User: The target is a universal stress protein from a Chloroflexota bacterium.

Target sequence: MLKFKRILVPVSGSPSDRDAVALACNVAKASKGKIYVAYVIEVKRELPLDAEIDKEVGQGERILDEAERFAEEIPCTIETDLLQAREAGPALVDEAIERNVDLIIIGVPYRKRFGEFYWGRVPPYILRNAPCQVWICREAISAG

Starting binder: EEEEEEELMELFPDKIFVEIELENGQIIFASADNEEEAEELMEDMPDIFGIEILKVEILEKEEE

The predicted pose of the binder on its target:
């Protein structure tokens, strides 16, 4: 029987973040698991990796705060992380390894047409490289 | 129409995907590395969610 004890939810500030957090909360409830919600600031190669990028930090903190407030309404407890890295995909895989994550849940928007079926570069990277289960949570198709 | 399913299998031929449709209309694509993992996902899904699941199936390549 599968039980997910440590769940990572990458967030991007999109509406799909809520769907992913809600799903993680339901899964964690069954196993009494821990949920880590992470936002990654991608730092340009021209800057030091630990550059002080106050605007981006502020935006990341707001995104994580919204996720935390949403989790409280369910209710469920999450732990938030704000990361700085050159590339989000590798950073999230590294975070999953460091935290012994056994499930990553990634929320994606509904995009029917191609160029159209495009989740960005991060979900495919995580699917190829994560050492754990990866779930893609696609938002519901709106009625008409 | 589930064109997304075909593209997932084409992009990740080494992965098996389990599609889970929830009562609220959300669709989850869960990746597995082999059939044993996929079967465990299928068996455990009702217990994991606590939400009514409408459909759980392993995605298979169409042969037509």
């Amino acid at each position: 029987m599968l039980k997910f004890k440590r769940i990572l939810v990458p967030v991007s500030g999109s509406p799909s973040d809520r769907d992913a957090v809600a799903l993680a909360c339901n899964v964690a409830k069954a196993s009494k698991g821990k949920i880590y919600v992470a936002y990654v600031i991608e730092v340009k190669r021209e800057l030091p990796l630990d550059a002080e990028i106050d605007k981006e930090v502020g935006q990341g903190e707001r995104i994580l705060d919204e996720a935390e407030r949403f989790a409280e309404e369910i209710p469920c407890t999450i732990e938030t992380d704000l990361l700085q890295a050159r590339e989000a995909g590798p950073a999230l895989v590294d975070e999953a390894i460091e935290r012994n994550v056994d499930l990553i849940i990634i929320g994606v928007p509904y995009r029917k047409r191609f160029g159209e079926f495009y989740w960005g570069r991060v979900p495919p990277y995580i699917l190829r490289n994560a050492p754990c289960q990866v779930w893609i949570c696609r938002e519901a198709i709106s009625a008409g | 129409e589930e064109e997304e399913e075909e593209e997932l299998m084409e992009l990740f031929p080494d992965k098996i995907f389990v599609e889970i449709e929830l009562e609220n209309g959300q669709i989850i694509f869960a990746s597995a590395d082999n059939e044993e993992e996929a079967e465990e996902l299928m068996e455990d899904m009702p217990d994991i969610f606590g939400i009514e699941i409408l459909k759980v199936e392993i995605l298979e390549k169409e042969e037509e």

Model: All structures and binding effects here are computed, not measured.

User: The first trial is I27V+D44M+I48L. Binder I27 pairs its backbone with target R138, D44 touches target M1 and L2, and I48 meets target V27. What would you expect this to do to binding?

Model: Probably nothing, so the start remains the reference. Binder V27 keeps the backbone pairing, M44 trades the old contacts for target F4, and L48 adds target W135. Gains and losses may cancel.

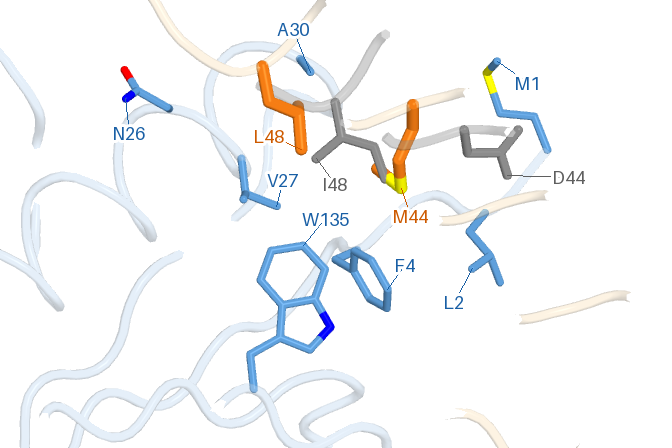
I48L and D44M near target M1, L2, F4, V27 and W135, with old side chains gray, new ones orange and target residues blue. The close-ups each come from a single predicted structure, whose polar contacts are dashed; the text goes by what most predictions agree on, which may be fewer bonds.

User: Binder F29 lies against target I136 and pairs with its backbone, while E37 grazes target Q133. Does F29M+E37D improve binding, or is it a liability?

Model: Neither; it is predicted to be neutral, and the reference stays. M29 loses the packing and D37 has no steady contact. The backbone hydrogen bond survives, perhaps explaining the tolerance.

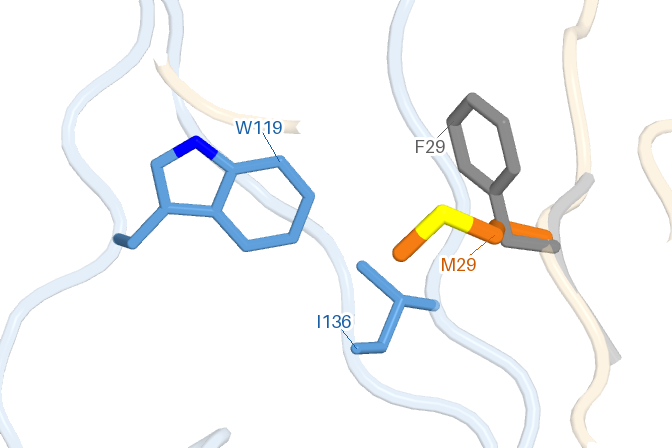
F29M beside target W119 and I136.

User: What consequence does E4P+I51L have? Binder E4 touches target F117 and forms a salt bridge with R138; I51 has no lasting contact.

Model: Predicted binding is essentially unchanged, so neither is kept. P4 still meets target F117 and L51 stays off the interface. The salt bridge appears dispensable.

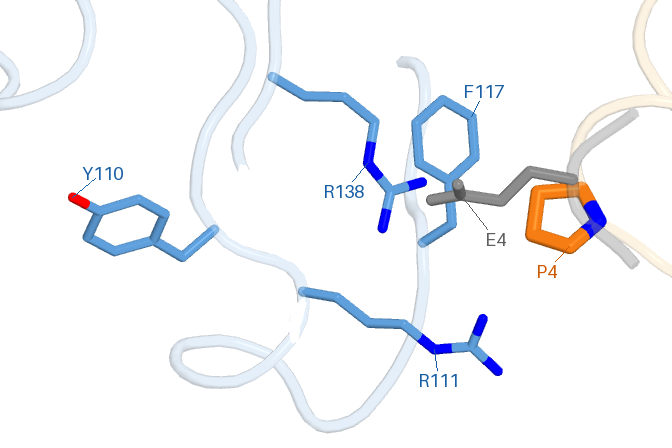
E4P with target F117 and R138.

User: Binder F12 rests on target P124, L127 and R128, and L41 on target L2 and Q133. What should I expect from F12I+L41W?

Model: Probably no change, and the reference holds. I12 covers the same patch, which apparently needs no aromatic ring. W41 reaches target W135, but binder M45 loses it, possibly an even exchange.

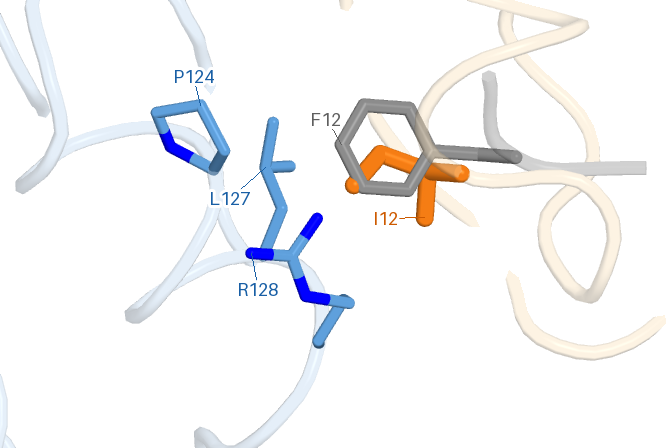
F12I against target P124, L127 and R128.

User: Does E7D+F12I help or hurt? Binder E7 touches target F117, and F12 sits on the P124 patch.

Model: Neither, by prediction, so both are set aside. The shorter D7 loses target F117, while I12 again holds the patch, and binder L11 and F17 gain contacts there that may compensate.

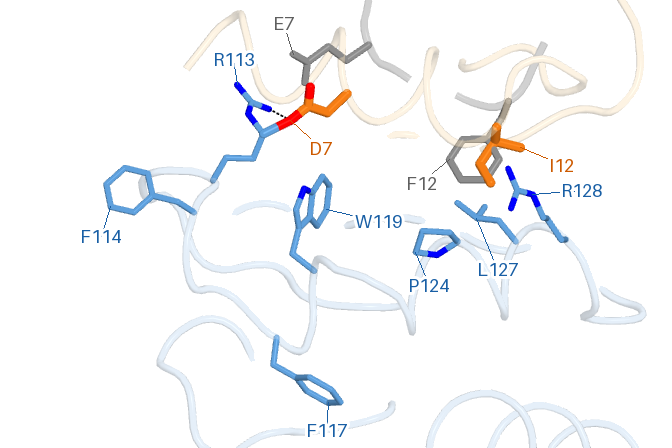
F12I and E7D near target F117, P124, L127 and R128.

User: What does F29W+I51T do? Binder F29 contacts only target I136, and I51 nothing steadily.

Model: Predicted binding becomes stronger, and this is the new reference. W29 keeps the backbone bond and spreads across target W119, I136 and R138. T51 makes no steady contact, so the larger ring is the likelier cause, though it is not tested alone.

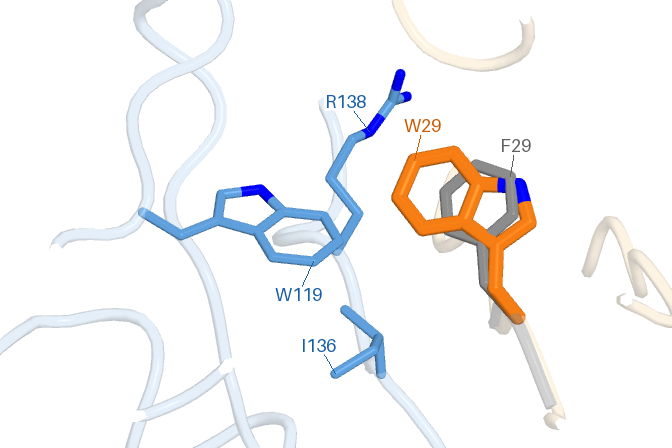
F29W among target W119, I136 and R138.

User: What would you expect of Q26R+W29Q+M45L? Binder Q26 touches target C137 and A140, W29 spans those three residues, and M45 leans on target W135.

Model: It probably weakens binding and is dropped. R26 forms salt bridges with target D19 and E139, and L45 retains W135. Q29 hydrogen-bonds to target I136 and R138 but gives up the ring's packing. Polar contacts may not repay that loss, though all three mutations could contribute.

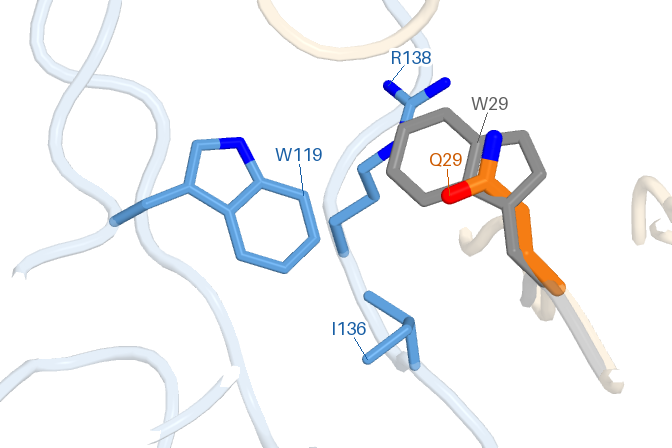
W29Q with target W119, I136 and R138.

User: Is E4P+D44Y an improvement or a liability? Binder E4 has its salt bridge to target R138; D44 touches target M1 and hydrogen-bonds to L2's backbone.

Model: It improves predicted binding and becomes the reference. P4 meets target Y118 and W119, and Y44 covers target L2, F4 and W135, a hydrophobic patch plausibly better suited to a broad ring than to aspartate or methionine. E4P's earlier neutral showing points toward Y44, but the background differs.

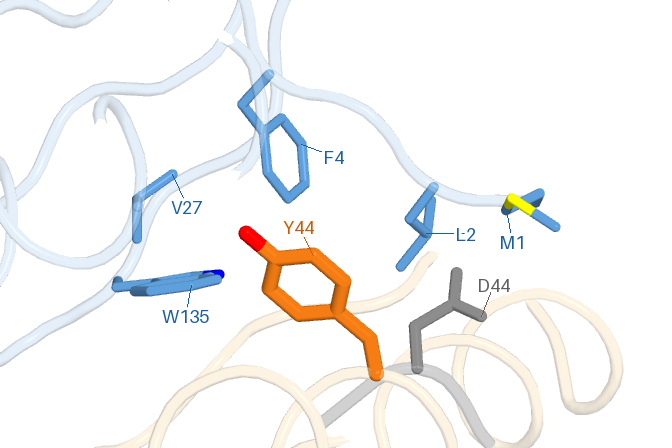
D44Y beside target L2, F4 and W135.

User: What follows from I27V+E64N? Binder I27 pairs with target R138, and E64 has no regular partner.

Model: Computed binding stays about level, and the reference stands. Binder V27 preserves the backbone bond and packing, as might be expected of another strand-friendly branched residue. N64 stays off the interface.

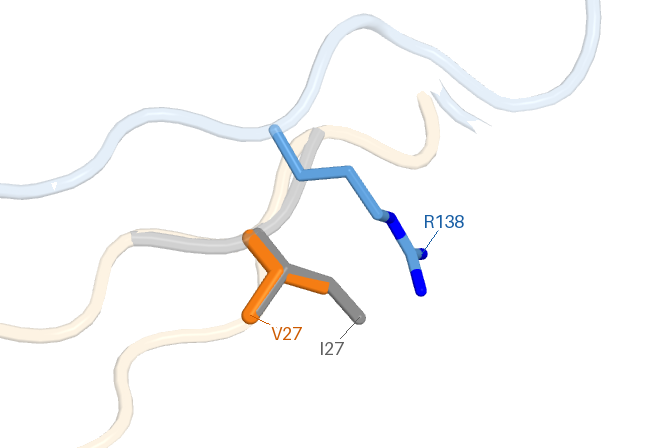
I27V next to target R138.

User: Binder K15 only brushes target L127, and M45 sits against target W135. How would K15F+M45Q affect binding?

Model: It probably weakens it, so neither is kept. F15 settles on target L127, but Q45 loses W135. A polar amide likely suits that aromatic surface less well than methionine.

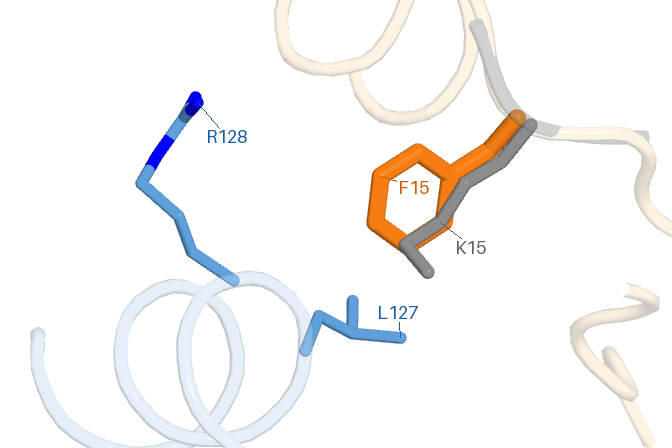
K15F near target L127 and R128.

User: Does A30I+Y44H help or harm? Binder A30 faces target W135, and Y44 covers target L2, F4 and W135.

Model: It is a predicted liability and is discarded. I30 still meets W135, but binder S31 loses its hydrogen bonds to target Q133 and V134, suggesting that added bulk pries the strands apart. H44 shifts to target M1 and L2, leaving F4 and W135. Either mutation could be responsible.

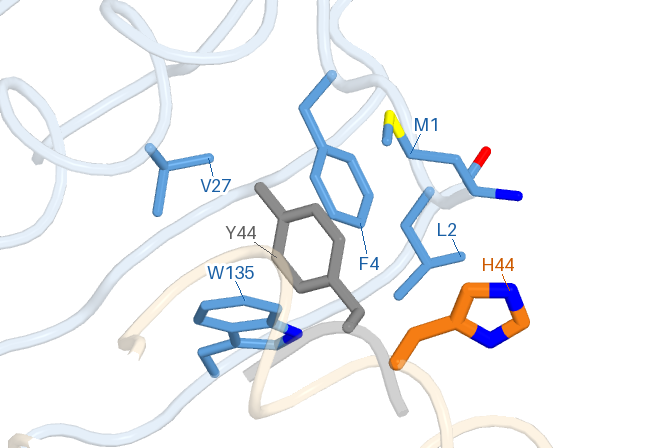
Y44H with target M1, L2, F4 and W135.

User: What is the consequence of F17L+I27M? Binder F17 skims target L127, and I27 pairs with target R138.

Model: Modelled binding becomes weaker, and the reference stays. L17 has no steady contact and M27 keeps R138, but binder W29 slips off target W119. One or both mutations may unsettle the ring's support.

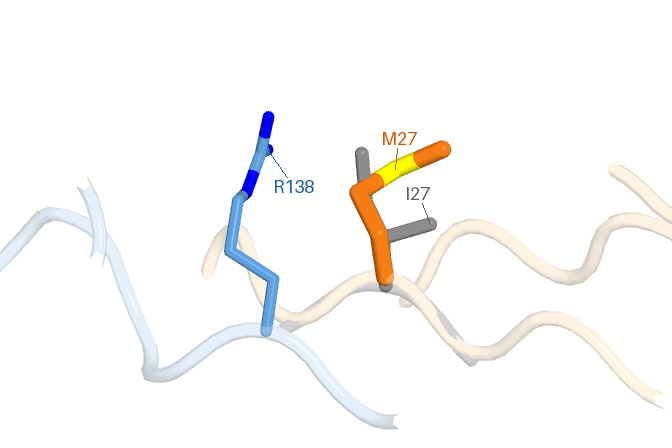
I27M beside target R138.

User: Binder E3 has no stable contact, E7 touches target F117, and I48 now touches target N26. What do you expect from E3S+E7Q+I48L?

Model: It probably strengthens binding, and becomes the reference. S3 stays free, while Q7 hydrogen-bonds to target W119 and F117's backbone. L48 nestles against target L23, V27 and W135, with a backbone bond to N26. Both sites plausibly help, but I48L also appeared in a neutral trial, so credit is uncertain.

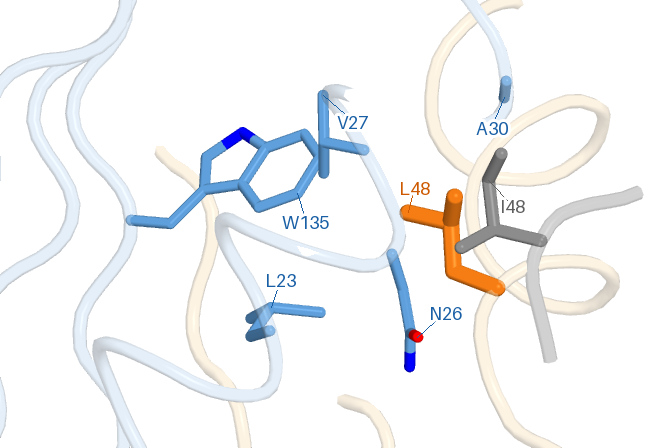
I48L among target L23, N26, V27 and W135.

User: Is K15R+I28V a gain or a liability? Binder K15 grazes target L127, and I28 contacts target L23 and C137.

Model: Neither in the predictions, so it is not adopted. R15 has no steady partner, and V28 loses C137 but keeps L23, which may suffice.

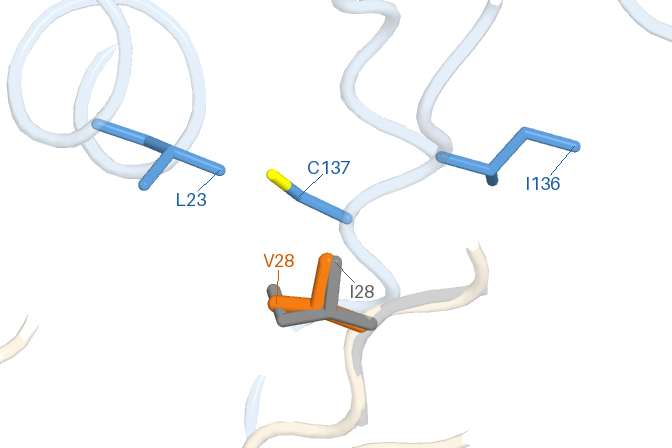
I28V near target L23 and C137.

User: What does E2D+I27V do? Binder E2 lies near the like charge of target E116, and I27 pairs with target R138.

Model: Predicted binding hardly moves, and the reference is retained. D2 only brushes target E116 and F117, and binder V27 keeps the pairing. Any repulsion at this end seems unimportant.

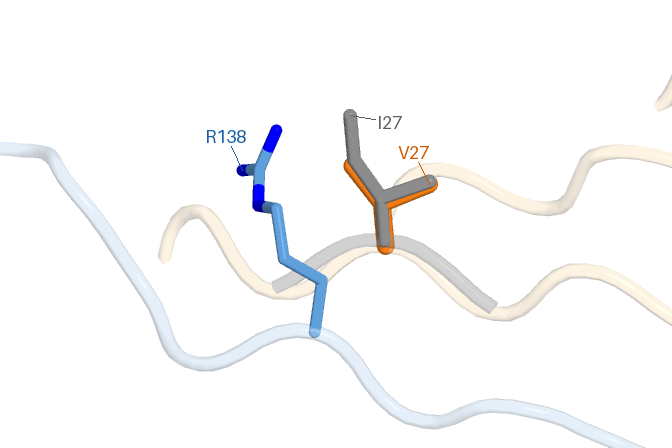
I27V alongside target R138.

User: What would K15F+I27V do? Binder K15 is at the fringe of target L127, and I27 is on target R138.

Model: Probably nothing, so the reference remains. F15 again rests on L127, and binder V27 holds R138. This suggests that M45Q caused the predicted weakening in K15F+M45Q.

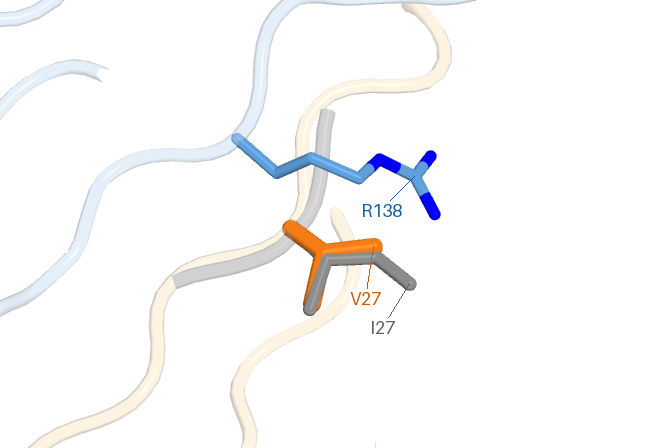
I27V against target R138.

User: Which design is best overall?

Model: The one carrying E3S+E4P+E7Q+F29W+D44Y+I48L+I51T. It is predicted to bind far better than the start, with a confidently modelled interface.

Final binder: EESPEEQLMELFPDKIFVEIELENGQIIWASADNEEEAEELMEYMPDLFGTEILKVEILEKEEE

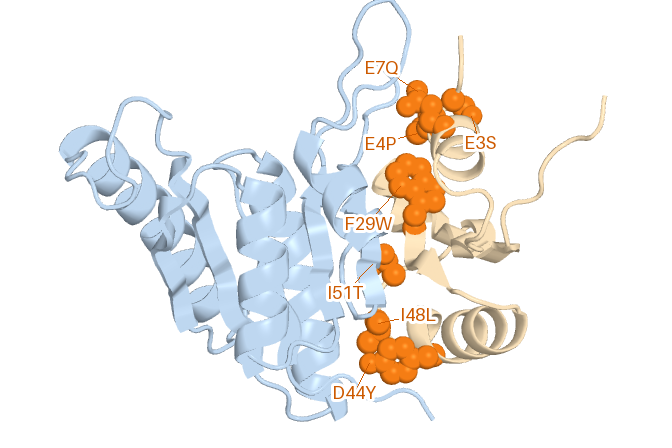
The final complex, target pale blue and binder pale orange, with side chains that differ from the start as orange spheres.

User: What does this target want from a binder?

Model: The predictions favor a strand whose positions 27, 29 and 31 pair with the backbone of target R138, I136 and V134. Along it, they favor isoleucine or valine at 27 and 28, tryptophan at 29 to reach target W119, and probably a small residue at 30.

Around target W135, they favor a hydrophobic binder helix: tyrosine at 44 toward target L2 and F4, methionine at 45, and leucine at 48 toward target L23 and V27. Binder position 12 accepts phenylalanine or isoleucine, and the best design places P4 and Q7 against target F117 and W119.

The changes to avoid, each seen only in combinations predicted to bind more weakly, are glutamine at binder 29 or 45, histidine at 44, bulk at 30, and F17L with I27M. Extra salt bridges appear a poor substitute for aromatic packing.